# Side-chain replacements in a minibinder for an Opitutae polyketide cyclase family protein

The target is an Opitutae protein of the polyketide cyclase / dehydrase and lipid transport family, and the sequence used may be a single domain of it. The site lies mainly on its β-strands, together with the N-terminus and a stretch of loop and helix near the C-terminus.

Target sequence: MNIHPLTITVSASRDTVFNFLADIENLPKWTGGWCERLMLQRGRWWALTAEGEQVVDMETSAGTGVIDFRAGSSPERFRLTPIRVVALSTRRTLVSFILIEGPDEPDEVFARRRELLQRAADTLLKRFGGGELHSVPPLAELGLN

Starting binder, a 79-residue minibinder: SDSSDDELDEAFEGFYSDDEDVDWESLQNLSESSFKIFKELKPYFSEKQLLYAFLTLFIAGSKKTGLYYKREFLRRLRQ

Co-folded model of the target and the binder:
């Protein structure tokens, strides 16, 4: 099982970035094509993805910059993607994503999630301007298994 | 003491930024909210995997800040 963090810095205020990401209706705008369409059915949000329809949810705390993103085939079978939004200065914001491989998730499926996350990061860097990707080599390449 | 910690520190050495006027309350909140998740992951991932993911949260800050939160993370994870 693998864990894959991704961290970017963007040239926007923390509140601007947080409010954009914490609005679940924005998922199609930034998720790199993962969320093709978002639908509200019986009080639950569903994302149409290449793997089918997935229920999506966010548990957020604006005061702490926390967005715990959940997606899965049902509310009881979800994967957690922690998102953290941190002010570095008044116009610089760090955004961190942590992809967590599920126990039954094929490695090739997880690799596609990493690719989509990279596209999402690129979209956010373009949207908010002038930022950086903080990429550390994958753990396997560091020999720290 | 574990020599694999030194290897991870070395891998991250070049990625830390040279100091910012960083909001310490925000970094503390980041550490606390992230630790809650990593504690739940402890049965499924090695300590090195968890530390690797945790350290990337702080690479936009200074090395001194990163090492402080690394030490606190390991202390709490090992309790």
């Amino acid at each position: 099982m693998n864990i894959h963090p991704l961290t970017i810095t963007v040239s926007a205020s923390r509140d601007t970035v947080f409010n954009f990401l914490a609005d679940i209706e924005n998922l199609p705008k930034w998720t790199g094509g993962w969320c093709e369409r978002l639908m509200l059915q019986r009080g639950r949000w569903w994302a149409l993805t290449a793997e089918g329809e997935q229920v999506v949810d966010m548990e957020t705390s604006a005061g702490t910059g926390v967005i715990d993103f959940r997606a899965g085939s049902s509310p009881e079978r979800f994967r957690l993607t922690p998102i953290r939004v941190v002010a570095l200065s008044t116009r610089r914001t760090l955004v961190s994503f942590i992809l967590i491989e599920g126990p039954d998730e094929p490695d090739e499926v997880f690799a596609r999630r990493r690719e989509l996350l990279q596209r999402a990061a690129d979209t956010l860097l373009k949207r908010f301007g002038g930022g950086e990707l903080h990429s550390v080599p994958p753990l396997a390449e560091l020999g720290l298994n | 003491s574990d020599s694999s910690d030194d290897e991870l520190d070395e891998a991250f050495e070049g990625f830390y930024s040279d100091d910012e006027d960083v909001d310490w309350e925000s970094l503390q909140n980041l550490s606390e909210s992230s630790f809650k998740i990593f504690k739940e992951l402890k049965p499924y991932f090695s300590e090195k995997q968890l530390l690797y993911a945790f350290l990337t949260l702080f690479i936009a800050g200074s090395k001194k800040t990163g090492l402080y939160y690394k030490r606190e993370f390991l202390r709490r994870l090992r309790q």

All structures and binding outcomes described here came from computation, and none was measured. Each mutant was compared with the parent sequence, meaning the best design up to that point. Replacements always refer to the binder.

Mutant 1. A11I+F12W made the modelled interaction much weaker. In the binder's first helix, Ile11 kept alanine's contact with target Leu142 and added Pro137, but Trp12 lost the hold that phenylalanine had on target Val136. Backbone hydrogen bonds to target Arg84 and Thr7 also disappeared. The extra bulk may have shifted the binder, although neither replacement can be blamed alone.

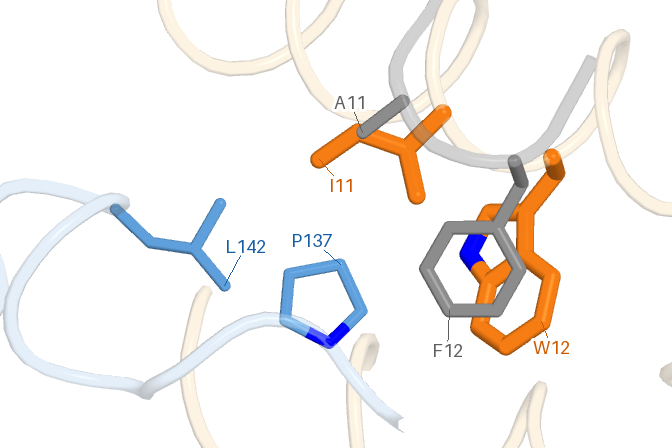
A11I+F12W near target Pro137 and Leu142, with the old binder laid onto the new pose, old side chains in gray, new ones in orange and target residues in blue. In every panel, a dashed line is a polar contact in that particular model; some don't hold up in repeat predictions, and the text doesn't count them.

Mutant 2. With E7P+F45L, the binder was less likely to bind, by the model. Pro7 touched target Leu144 just as glutamate had. In the loop after the second helix, Leu45 retained target Met1, Asn2 and Ile3 but fell short of Ile100. Either the smaller side chain or a helix-straining proline could account for the decline.

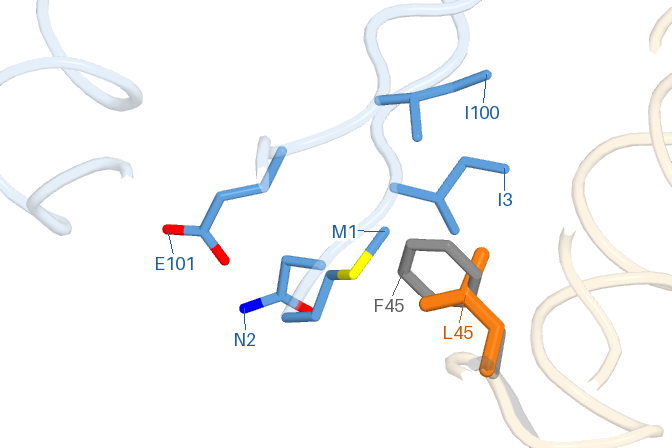
F45L beside target Met1, Asn2, Ile3, Ile100 and Glu101.

Mutant 3. G61F strengthened the modelled interaction. Glycine, in the loop after the binder's third helix, had made no lasting contact, whereas Phe61 lay against target Leu88 and Leu94. Binder Leu57 also reached target Ile98. The ring probably helped by covering a hydrophobic patch on the strands, and this mutant became the parent sequence.

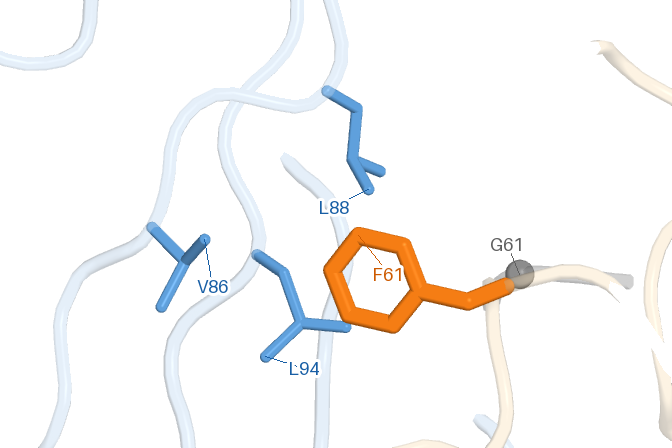
G61F with target Val86, Leu88 and Leu94.

Mutant 4. F45D left the binder far less likely to bind, by the model, and it could no longer be placed reliably. Binder Phe45 had bridged the target's first three residues and Ile100. A short, charged aspartate is costly to bury, and it presumably could not stand in for the ring on this largely nonpolar surface.

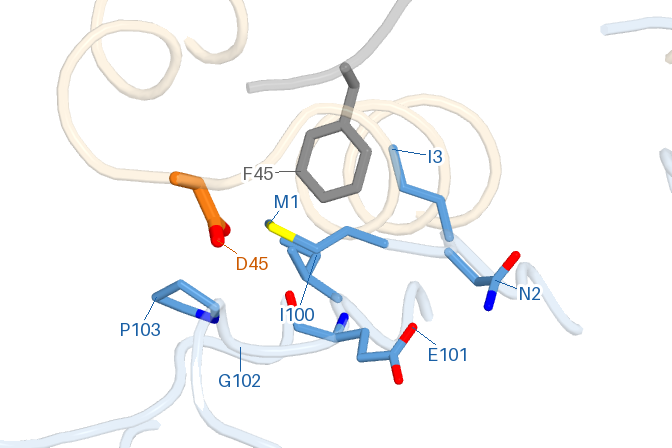
F45D laid onto the earlier design's pose, near target Met1, Asn2, Ile3 and Ile100.

Mutant 5. The modelled interaction got weaker with Y52N. From the third helix, binder Tyr52 had touched target Pro5, Val136, Pro138, Leu139 and Leu142 and hydrogen-bonded to the backbone of Pro137. Asparagine kept only Leu139. Although it can form hydrogen bonds, it apparently lacked the length and surface to span the target's first strand and C-terminal stretch.

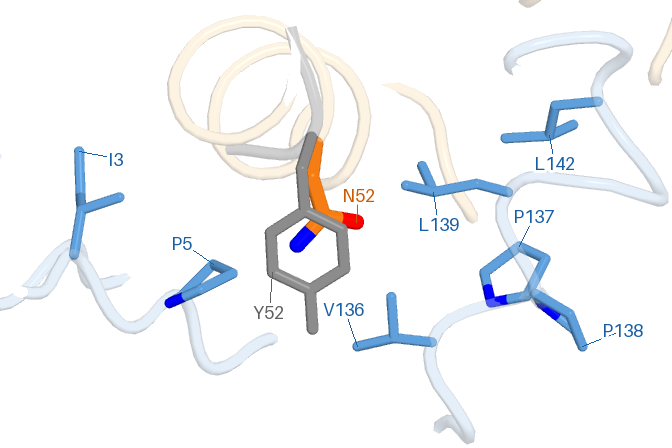
Y52N among target Pro5, Val136, Pro137, Pro138, Leu139 and Leu142.

Mutant 6. I59M left the modelled interaction essentially unchanged. Methionine met the same target residues as isoleucine, namely Thr7, His134 and Val136, suggesting that this loop position accepts either hydrophobic shape. The parent sequence was kept.

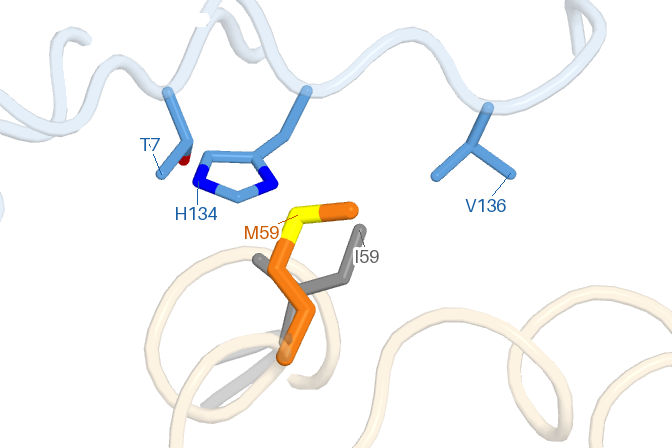
I59M beside target Thr7, His134 and Val136.

Mutant 7. After E7D, the binder was about as likely to bind, by the model. The shorter aspartate preserved both the negative charge and the contact with target Leu144, so little changed chemically. It was not carried forward.

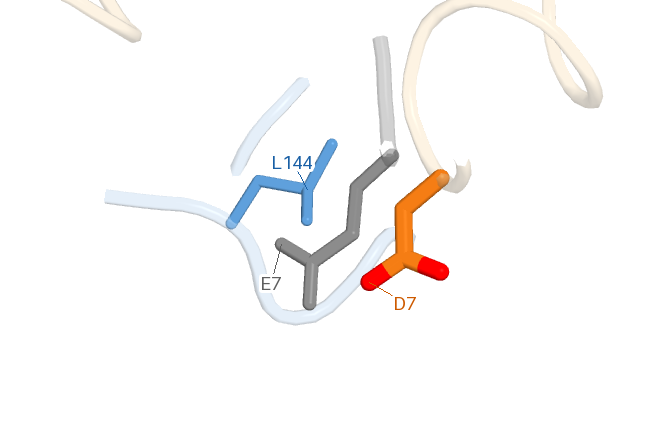
E7D next to target Leu144.

Mutant 8. F15Y+T56A+L57Q gave a stronger modelled interaction and became the parent sequence. Tyr15, in a binder loop, still lay along target Ser135, Val136 and Pro137. In the third helix, Ala56 preserved threonine's contact with target Pro5 and its backbone hydrogen bond to Thr7. Gln57 stayed against target Ile98 while adding a hydrogen bond to Ser96, which leucine's side chain cannot make. That bond is a plausible contributor, but the first helix also shifted its contacts toward target Pro137 and Leu142, and no replacement was tested alone.

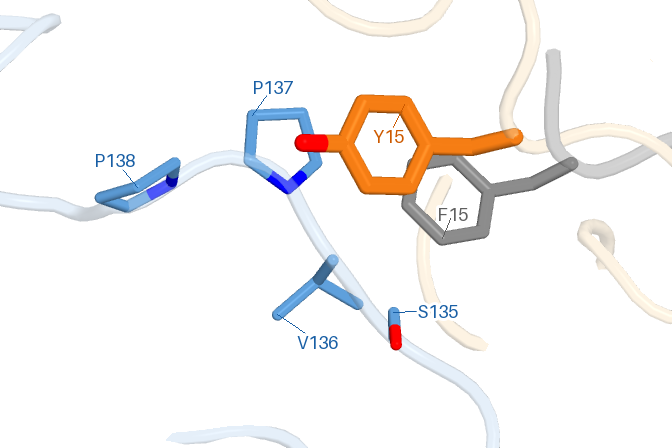
F15Y along target Ser135, Val136, Pro137 and Pro138.

Mutant 9. I59Q weakened the modelled interaction. Like isoleucine, Gln59 touched target His134, and it added a hydrogen bond to that residue's backbone and a contact with Val136. Meanwhile, binder Ala11 and Phe12 lost target Pro137. Since methionine had been tolerated, the position seems to prefer a nonpolar side chain, even when a polar one finds a partner.

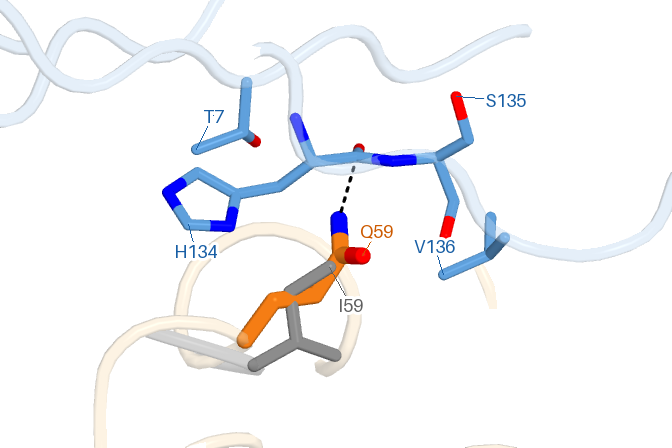
I59Q with target Thr7, His134, Ser135 and Val136.

Mutant 10. K48M+Q49M+F61Y made binding much less likely, by the model. In the binder's third helix, Lys48 and Gln49 had hydrogen-bonded to the backbones of target Leu142 and Met1, respectively. The methionines offered only packing, Met49 against target Asn2, Ile3 and Leu144, and Met48 against Leu144. Tyr61 held target Leu88 but lost Leu94. Any of these changes could have contributed.

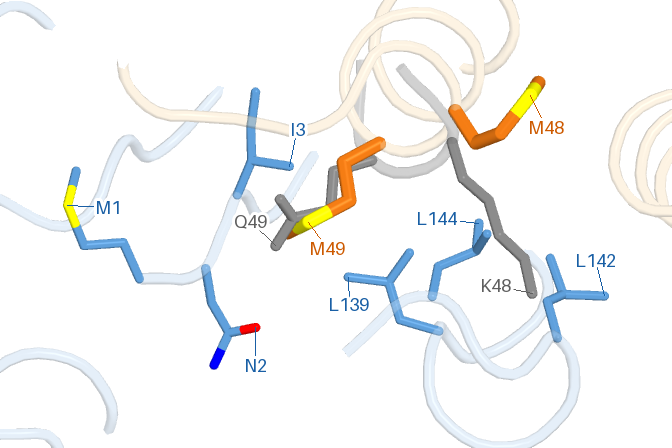
Q49M and K48M near target Met1, Asn2, Ile3, Leu142 and Leu144.

Mutant 11. With D5S+W24P the modelled interaction got stronger, and both replacements entered the parent sequence. Neither position, in the binder's first and second helices respectively, had a persistent target contact before or after, so the contacts do not explain the gain. An effect on the binder's own shape is possible.

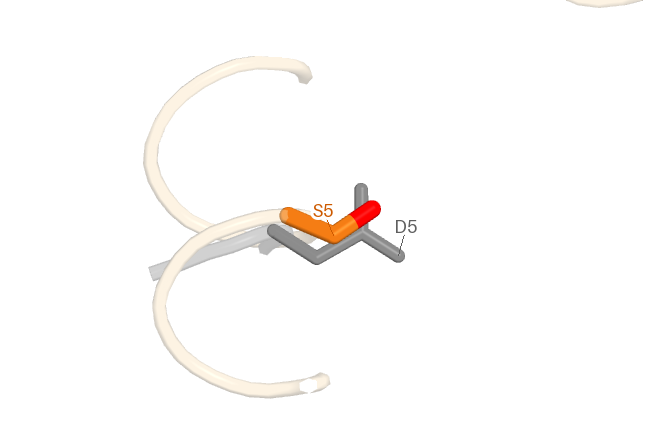
D5S, with no target residue close enough to be drawn.

Mutant 12. Y15F+S34Q+L55R produced a far weaker modelled interaction. Binder Phe15 retained target Pro137 but lost Ser135 and Val136, and the first helix gave up contacts with Pro137 and Leu142. Gln34 rested on target Arg84, which serine had only grazed, while position 55 stayed clear of the target. A loosened grip on the C-terminal stretch may explain the drop, though which replacement caused it is unclear.

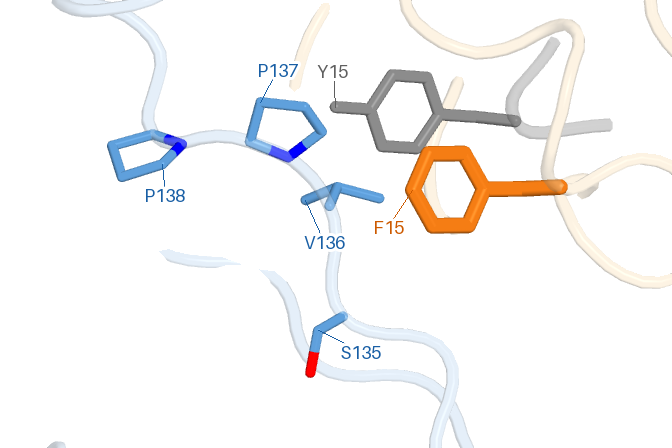
Y15F beside target Ser135, Val136, Pro137 and Pro138.

Mutant 13. By the model, A11M+L30V+A53P was less likely to bind. Met11 added target Glu141 to alanine's contacts, and Pro53 added Pro5. However, the shorter Val30 in the second helix lost target Val86, and binder Gln57 lost its hydrogen bond to target Ser96. Proline may also have distorted the third helix.

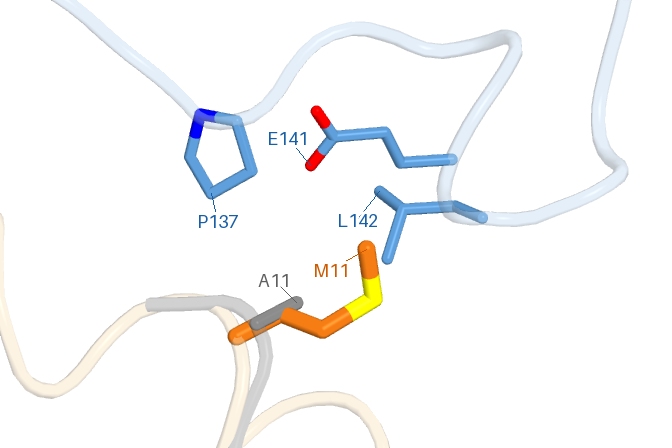
A11M near target Pro137, Glu141 and Leu142.

Mutant 14. Y15F+P24W+Q57L, which restored three starting residues, made the modelled interaction much weaker. Binder Phe15 touched only target Ser135, Leu57 kept Ile98 without the hydrogen bond to Ser96, and Trp24 made no lasting contact. The first helix traded target Pro137 and Leu142 for Val136 and Leu144. This supported Tyr15, Pro24 and Gln57 as a group without separating their effects.

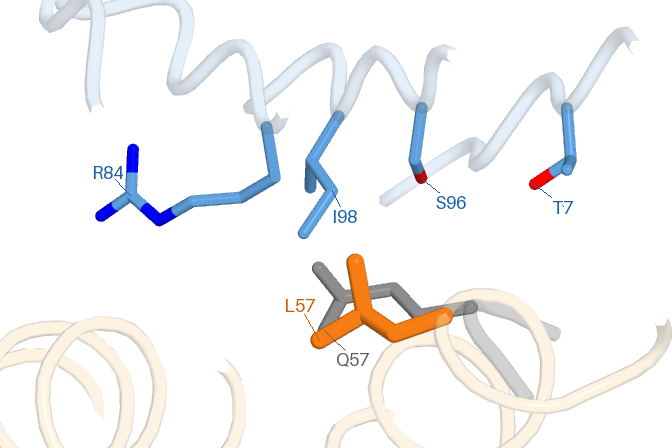
Q57L with target Thr7, Arg84, Ser96 and Ile98.

Mutant 15. A weaker modelled interaction followed L41F+Y52L+F61M. Phe41 sat on target Ile100 as leucine had. Leu52 retained only target Pro5 and Leu139, losing the hydrogen bond to Pro137, and Met61 merely brushed Leu88 and Leu94. In line with the earlier single replacements at 52 and 61, the missing rings were the likeliest cause.

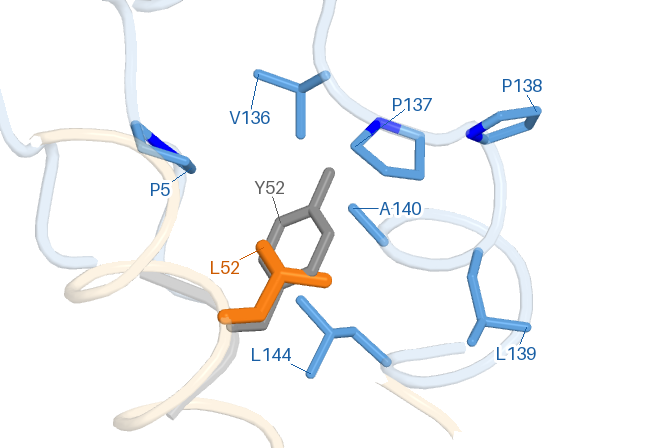
Y52L among target Pro5, Val136, Pro137, Pro138, Leu139 and Leu144.

Mutant 16. A11F+K48V lowered the likelihood of binding, by the model. Phe11 added target Val136, but binder Glu7 and Leu8 moved from target Leu142 to Leu144. Val48 touched only target Leu144, forfeiting lysine's packing and hydrogen bond at Leu142. Crowding at 11 and the lost bond were both plausible causes.

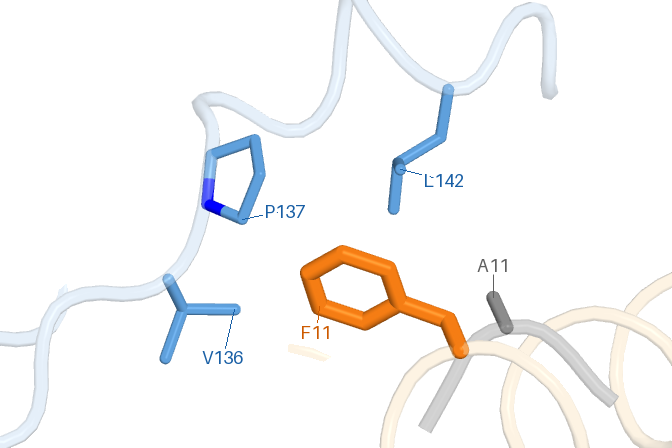
A11F against target Val136, Pro137 and Leu142.

Mutant 17. V22G+I37Q was far less likely to bind, by the model, and yielded no dependable pose. Binder Val22, in a loop, had covered target Leu88, and Ile37, in the second helix, had covered Leu80 and Pro82. Removing one side chain and making the other polar probably undid hydrophobic packing at separate parts of the strands, though their shares are unknown.

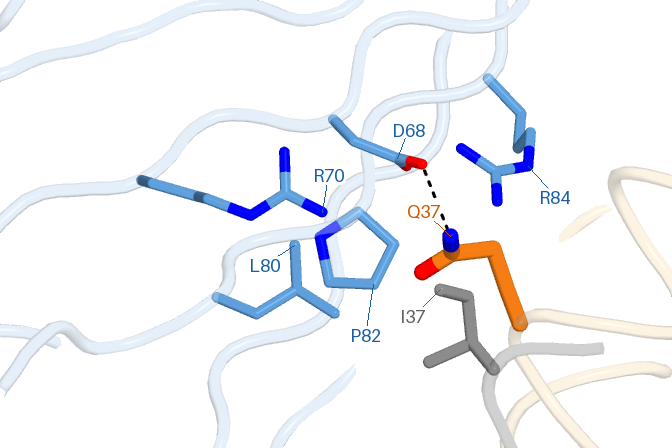
I37Q near target Asp68, Arg70, Leu80, Pro82 and Arg84.

Mutant 18. The modelled interaction got weaker with A11I+L30F. Phe30 added target Ser96 to leucine's contacts with Arg84 and Val86. Ile11 exchanged target Pro137 for Leu144, and binder Glu7 and Leu8 again left target Leu142. Every mutant that enlarged Ala11 did worse, suggesting limited room there, but each also carried another replacement.

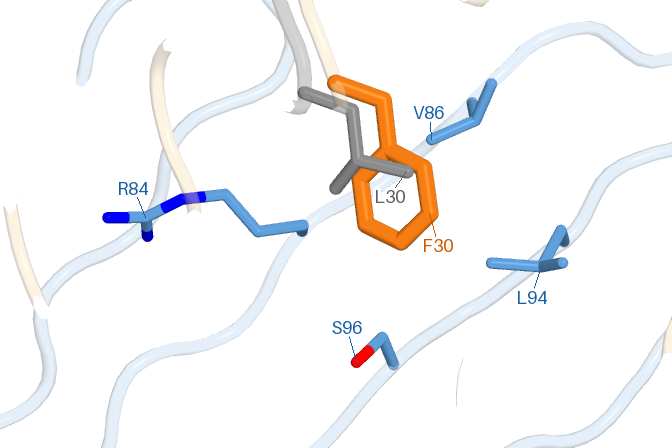
L30F with target Arg84, Val86, Leu94 and Ser96.

The best design overall was mutant 11, carrying D5S+F15Y+W24P+T56A+L57Q+G61F relative to the start. Its modelled interaction was far stronger than the starting binder's, and its interface was predicted with confidence.

Final sequence: SDSSSDELDEAFEGYYSDDEDVDPESLQNLSESSFKIFKELKPYFSEKQLLYAFLAQFIAFSKKTGLYYKREFLRRLRQ

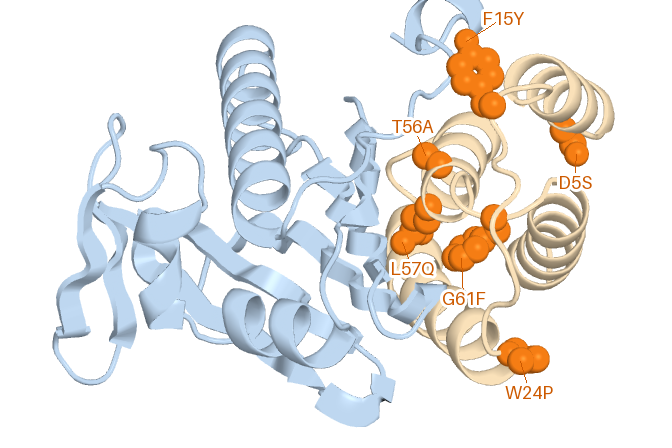
The whole final complex, with the target in pale blue, the binder in pale orange and side chains that differ from the start as orange spheres.

For this target, the predictions favor aromatic side chains at three binder positions: Phe45 over the target's N-terminus and Ile100, Tyr52 between target Pro5 and the C-terminal stretch, and Phe61 on target Leu88 and Leu94. They also favor a nonpolar residue at 59, either isoleucine or methionine.

Evidence from combined replacements is less certain. It points to hydrophobic Val22, Leu30 and Ile37 on the target's strands, a small Ala11 and an aromatic Tyr15 beside target Pro137, and Pro24 away from the interface. It also favors polar residues with specific partners: binder Lys48 and Gln49 for the backbones of target Leu142 and Met1, and Gln57 for target Ser96.

The predictions argue against a short acidic residue at 45, a smaller side chain at 52, glutamine at 59 and, more tentatively, bulk at 11. A new contact was not enough in itself, since several mutants gained one while losing others and were predicted to bind less well.